Interviewer: What surface does the binder cover on this target, a DUF2267 domain-containing protein from Hyphomicrobiales?

Designer: A largely nonpolar patch of helices and a loop, rich in methionine and small residues. The structures and outcomes here are all a computer's predictions, with no experiment behind them.

Interviewer: The target is MNEIISRIAAAAGISEETALEAVTIILNFLKKDGPQEEVDKVIAAMPGAENLVSAEERGGGMLGNMLGGAMGAMGALNKLTSAGLDMGEIQTVTRELVKVAREHAGDEIVDKVIDGIPGLGQIV

The starting minibinder is SDEKERKRLAKEIIRRIRRIFKKVKSKELKGYAEQAAKVVEKAAKKNLKGARLALRVVKRFEKEPKLQKSPTALALFLIRVMFAAAQPN

In silico complex, binder last:
């Protein structure tokens, strides 16, 4: 996980502390709002990523998805801006995290995560 | 001038976002649309390339009636427009 965070921080031009917080916010969004099986596989494939996902989000399952919806996406954005990221930094972190996820979990599973959230393909 | 074009594009983008969300019943989503409109206006006024991309994103989404019925897709559309407006010059 440290190497992953360092890579993302360098790509976005932000501190490793900020990158860690941003990745944590994004992974928790995916766990809450994404297709649970596929998101769990991506998280399992990235060393240490499970430590960033809260127990509530991991146990939320399909019910958590229903409660997260549109509010989850905007909530994640608001958390990212509160953590100090501007829109360009958020976009770079998101795209670099997707690249890392593809390298570790493979394109097929990552594509299923993206396709499982209506509209997410516009972002990545 | 670039400044006149940036201001014109910013107004056009905001008008179209508001039109898309006029039929949306959720107060929370309408609030998000207004938040996004403010961010997009500020960014588009400073960035001609970002303004042009943001308008293309909005026009493309106008052609997606199924996505316009999805609250999640509406929220991600707002995020996509904000990303587009903030692109480097």
């Amino acid at each position: 996980m440290n190497e992953i965070i360092s890579r993302i921080a360098a790509a976005a031009g932000i501190s490793e502390e900020t990158a860690l917080e941003a990745v944590t916010i994004i992974l928790n969004f995916l766990k809450k709002d994404g297709p649970q099986e596929e998101v769990d596989k991506v998280i399992a494939a990235m060393p240490g990523a499970e430590n960033l996902v809260s127990a509530e989000e991991r146990g939320g399952g399909m019910l958590g998805n229903m409660l997260g919806g549109a509010m989850g996406a905007m909530g994640a954005l608001n958390k990212l801006t509160s953590a100090g990221l501007d829109m360009g930094e958020i976009q770079t972190v998101t795209r670099e995290l997707v690249k890392v996820a593809r390298e570790h979990a493979g394109d097929e599973i990552v594509d299923k995560v993206i396709d499982g959230i209506p509209g997410l393909g516009q972002i990545v | 001038s670039d400044e006149k074009e940036r201001k014109r594009l910013a107004k056009e983008i905001i008008r179209r976002i508001r039109r898309i969300f006029k039929k949306v019943k959720s107060k929370e989503l309408k609030g998000y649309a207004e938040q996004a409109a403010k961010v997009v206006e500020k960014a588009a006024k400073k960035n001609l390339k970002g303004a042009r991309l943001a308008l293309r994103v909005v026009k493309r989404f106008e052609k997606e009636p199924k996505l316009q019925k999805s609250p999640t897709a509406l929220a991600l559309f707002l995020i996509r427009v904000m990303f587009a407006a903030a692109q480097p010059n």

The first round changes binder phenylalanine 83 to tyrosine. What happens?

Designer: Phe83, in the binder's fifth helix, rests against target Met87, Gln91 and Ile123. The calculation strongly disfavors the change. No reliable binding arrangement emerges, perhaps because the added hydroxyl is hard to accommodate there.

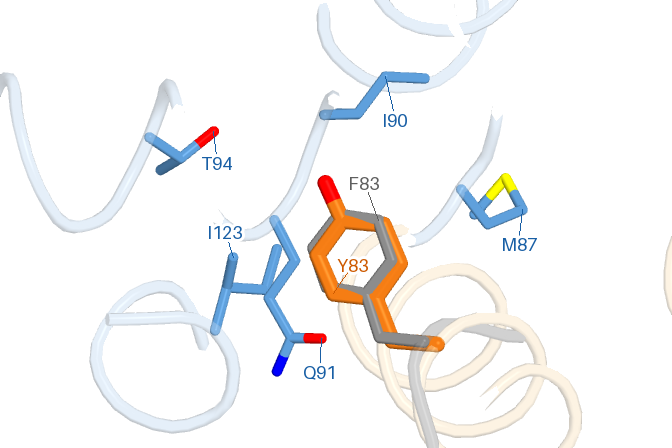
Phenylalanine 83 to tyrosine, with the old side chain gray, the new one orange, and target residues including Met87, Gln91 and Ile123 blue. Dashes in these pictures mark polar contacts in a single prediction; the text follows the consensus of the predictions, so the two can differ.

Interviewer: And phenylalanine 83 to tryptophan, against those same neighbors?

Designer: That is expected to reduce affinity. The larger ring also reaches target Ile90 and Thr94, but binder Ala86 loses target Met87. The bulk may displace nearby packing.

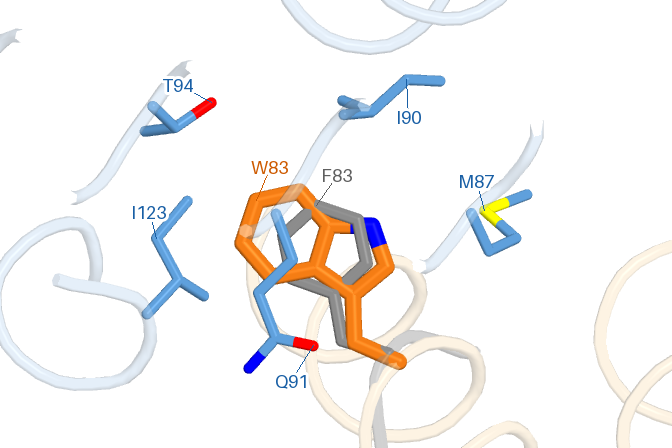
Phenylalanine 83 to tryptophan, near target Met87, Ile90, Gln91, Thr94 and Ile123.

Interviewer: What about alanine 86 to tyrosine?

Designer: Ala86, farther along that helix, touches target Met87. The change is disfavored by the calculation. Tyrosine finds no additional partner, so its size may be a burden.

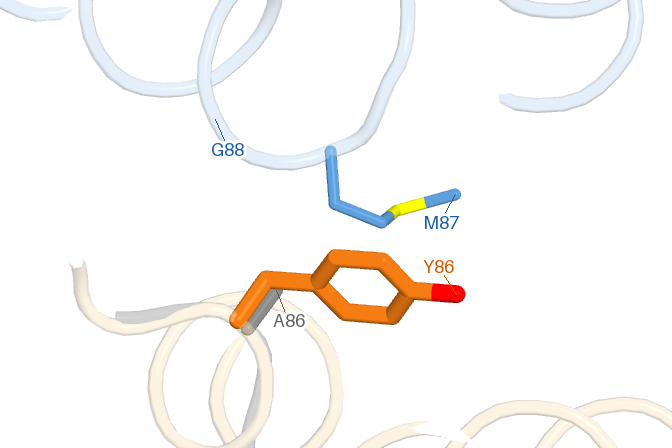
Alanine 86 to tyrosine, beside target Met87 and Gly88.

Interviewer: Phenylalanine 83 to isoleucine?

Designer: This replaces the ring lying against target Met87, Gln91 and Ile123, and is expected to enhance affinity, so it enters the parent, our running best. Ile83 keeps Met87 and Gln91, while binder Leu76 picks up Ile123. Binder Ala73 gains a backbone hydrogen bond with target Pro118, though tryptophan produced that too. A smaller nonpolar side chain probably lets the helix settle better.

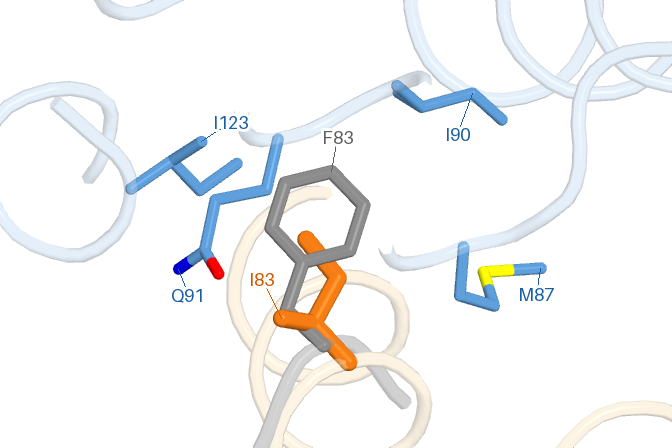
Phenylalanine 83 to isoleucine, near target Met87, Ile90, Gln91 and Ile123.

Interviewer: How does alanine 86 to serine fare?

Designer: The alanine's partner is target Met87. The calculation favors serine, which joins Ile83 in the parent. It touches the same methionine, so the contacts don't explain the gain. A small polar group may suit the edge of the patch.

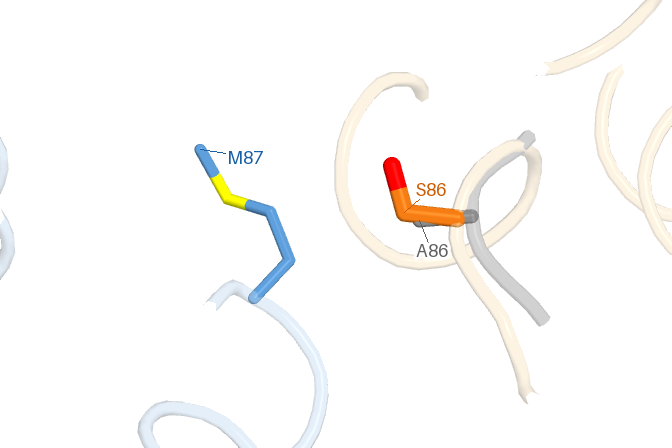
Alanine 86 to serine, beside target Met87.

Interviewer: Tyrosine 32 to valine?

Designer: Tyr32, in the binder's second helix, leans on target Met74. Affinity is expected to fall. Valine still reaches Met74, but binder Met82 loses target Met87, suggesting that the ring supports neighboring packing.

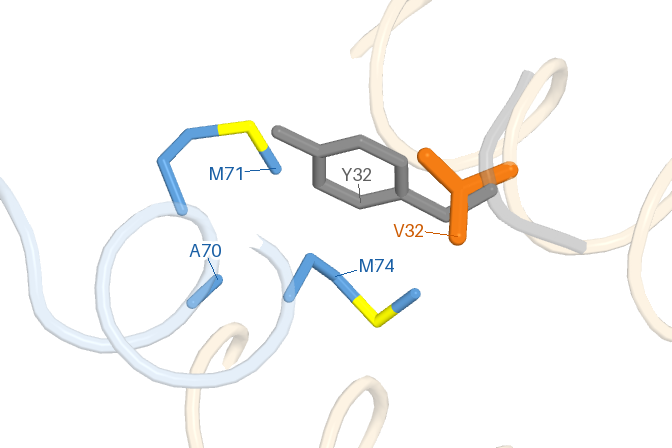
Tyrosine 32 to valine, near target Ala70, Met71 and Met74.

Interviewer: What does proline 71 to valine do?

Designer: Pro71, early in the fifth helix, contacts the target's Leu67. The calculation disfavors replacing it. The binder shifts, valine meets target Met71, and the hydrogen bonds from binder Thr72 and Ala73 to the backbone of target Ala70 and Pro118 disappear. Proline's rigidity may position this stretch.

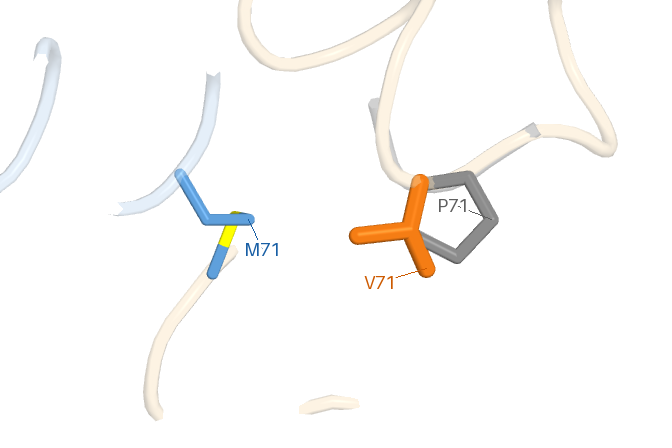
Proline 71 to valine, beside target Met71.

Interviewer: And arginine 80 to threonine?

Designer: Binder Arg80 lies along target Gln122 and Ile123 and hydrogen-bonds to the Gln122 backbone, despite the nearby positive charge of target Arg95. Threonine is expected to reduce affinity sharply. It still bonds to Gln122, but the binder moves and loses the Thr72 and Ala73 hydrogen bonds. Arginine's long reach seems to hold it in place.

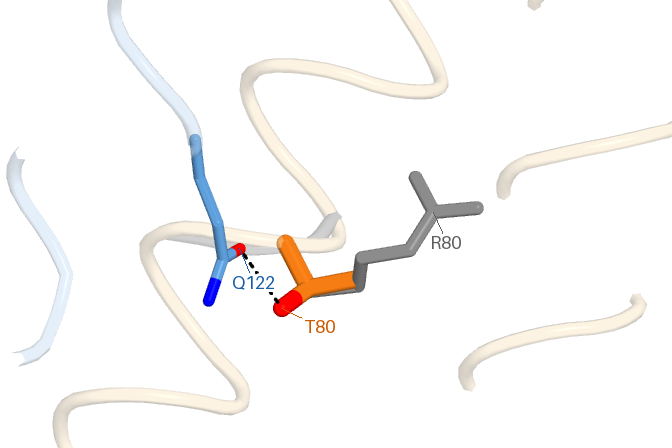
Arginine 80 to threonine, beside target Gln122.

Interviewer: Leucine 76 to phenylalanine?

Designer: Binder Leu76 nestles among target Ala73, Gly119, Leu120 and Ile123. Predicted affinity is essentially unchanged, and the parent keeps leucine. The ring retains those partners and adds target Phe29 and Ile117, so there appears to be room, with no clear reward for filling it.

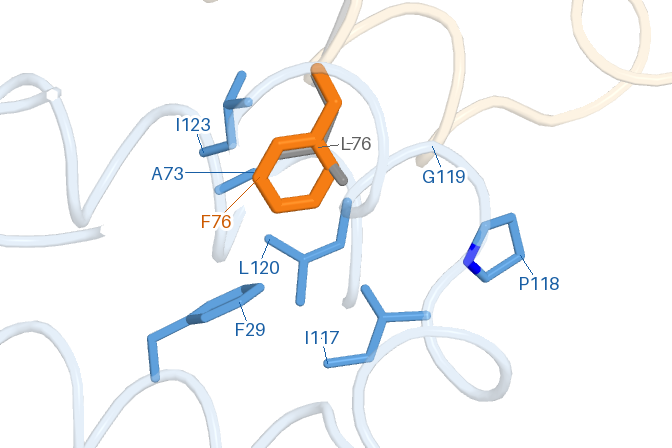
Leucine 76 to phenylalanine, among target Phe29, Ala73, Ile117, Gly119, Leu120 and Ile123.

Interviewer: What about arginine 80 to glutamate?

Designer: That reverses the charge of the side chain contacting target Gln122 and Ile123, near Arg95. It is heavily disfavored by the calculation. Glutamate only grazes Gln122, and the binder shifts, losing the same hydrogen bonds as with threonine. Packing and backbone bonding apparently outweigh any relief of repulsion.

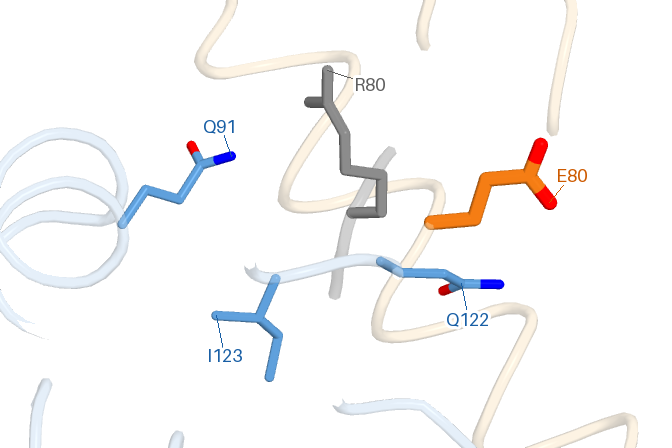
Arginine 80 to glutamate, near target Gln91, Gln122 and Ile123.

Interviewer: The binder's leucine 67 to methionine?

Designer: This leucine, in the fourth helix, touches target Pro118. The calculation has no real preference, so leucine stays. Methionine just brushes target Gly119 and Gln122, which suggests a peripheral position.

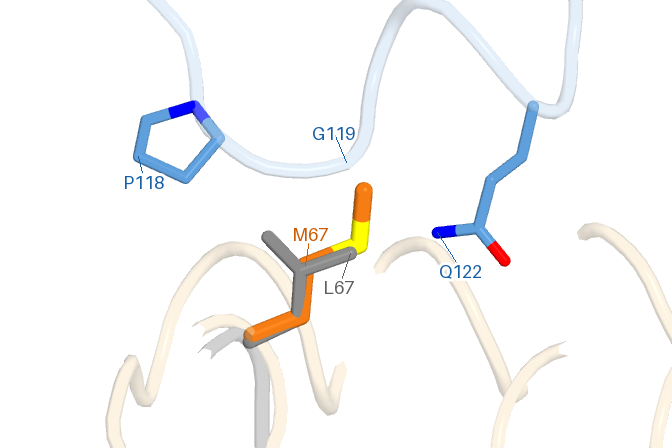
Binder leucine 67 to methionine, near target Pro118, Gly119 and Gln122.

Interviewer: Serine 86 to methionine?

Designer: Ser86 sits against target Met87. A large drop in affinity is expected. Methionine keeps that contact, but binder Met82 loses it, and binder Thr72 loses its hydrogen bond to target Ala70. The longer chain may crowd the interface.

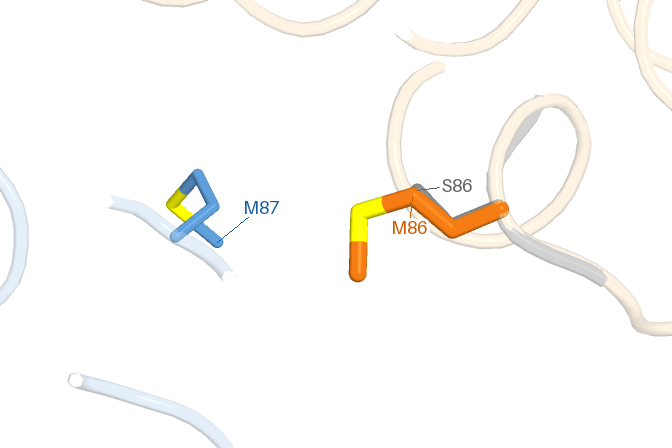
Serine 86 to methionine, beside target Met87.

Interviewer: And serine 86 to tyrosine?

Designer: The starting contact is again target Met87, and the calculation strongly disfavors the change. That contact persists and offers no explanation, but every bulky replacement here loses, pointing to a size limit.

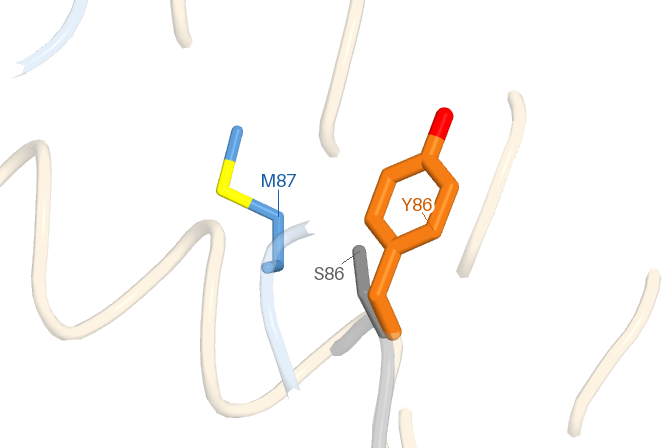
Serine 86 to tyrosine, beside target Met87.

Interviewer: Valine 57 to isoleucine?

Designer: Val57, in the binder's third helix, has no lasting contact with the target. Expected affinity stays about level, and the parent stands. Isoleucine makes no stable contact either, which probably explains the indifference.

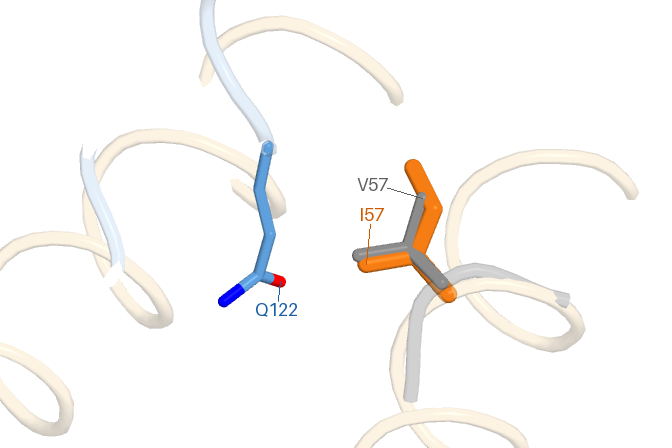
Valine 57 to isoleucine, shown with target Gln122.

Interviewer: What happens with leucine 76 to valine?

Designer: The leucine spans target Ala73, Gly119, Leu120 and Ile123. Shortening it is expected to reduce affinity greatly. Valine retains only Gly119, and binder Ala73 loses its bond to target Pro118. Since phenylalanine is tolerated, this hollow seems to need at least leucine's reach.

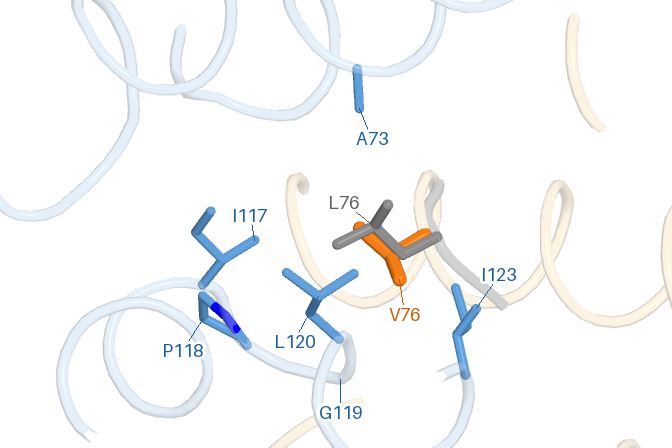
Leucine 76 to valine, near target Ala73, Gly119, Leu120 and Ile123.

Interviewer: Alanine 75 to tyrosine?

Designer: Binder Ala75 fits against target Ala70 and Met74. Tyrosine is strongly disfavored by the calculation, which finds no dependable placement for the binder. The helices probably approach too closely for a ring.

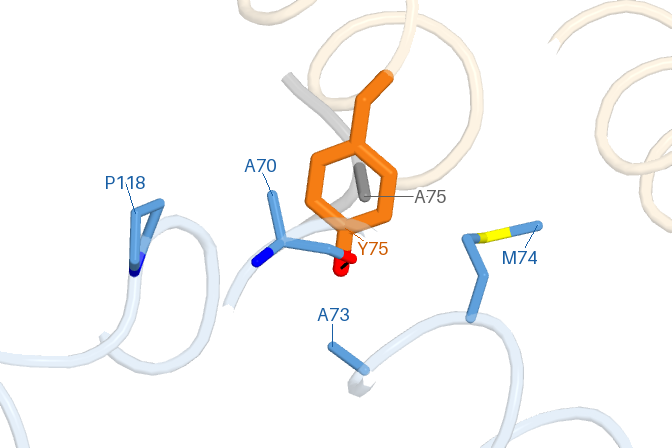
Alanine 75 to tyrosine, near target Ala70, Ala73, Met74 and Pro118.

Interviewer: Which design comes out best overall?

Designer: The one carrying phenylalanine 83 to isoleucine and alanine 86 to serine. It has a confidently modelled interface and is strongly favored over the start.

Its sequence is SDEKERKRLAKEIIRRIRRIFKKVKSKELKGYAEQAAKVVEKAAKKNLKGARLALRVVKRFEKEPKLQKSPTALALFLIRVMIAASQPN

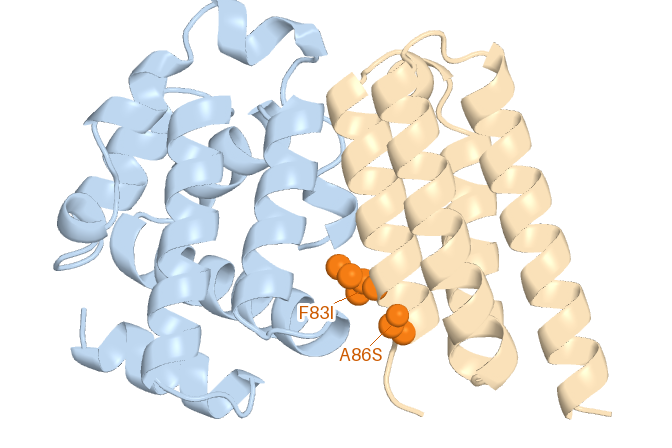
The whole final complex, with the target pale blue, the binder pale orange and the changed side chains as orange spheres.

Interviewer: So what does this target want from a binder?

Designer: The predictions favor a closely fitted helix with side chains sized to each site. On the binder, that means leucine or phenylalanine at 76, isoleucine rather than an aromatic ring at 83, and small residues at 75 and 86, with serine preferred at 86. Binder Ile79 and Met82 add nonpolar packing around target Leu77, though neither is varied here.

They also favor keeping binder Arg80 against target Gln122, Tyr32 against target Met74, and Pro71 ahead of the hydrogen bonds to the target's backbone at Ala70 and Pro118. Avoid bulk at binder positions 75, 83 and 86, and shorter side chains at 32, 76 and 80.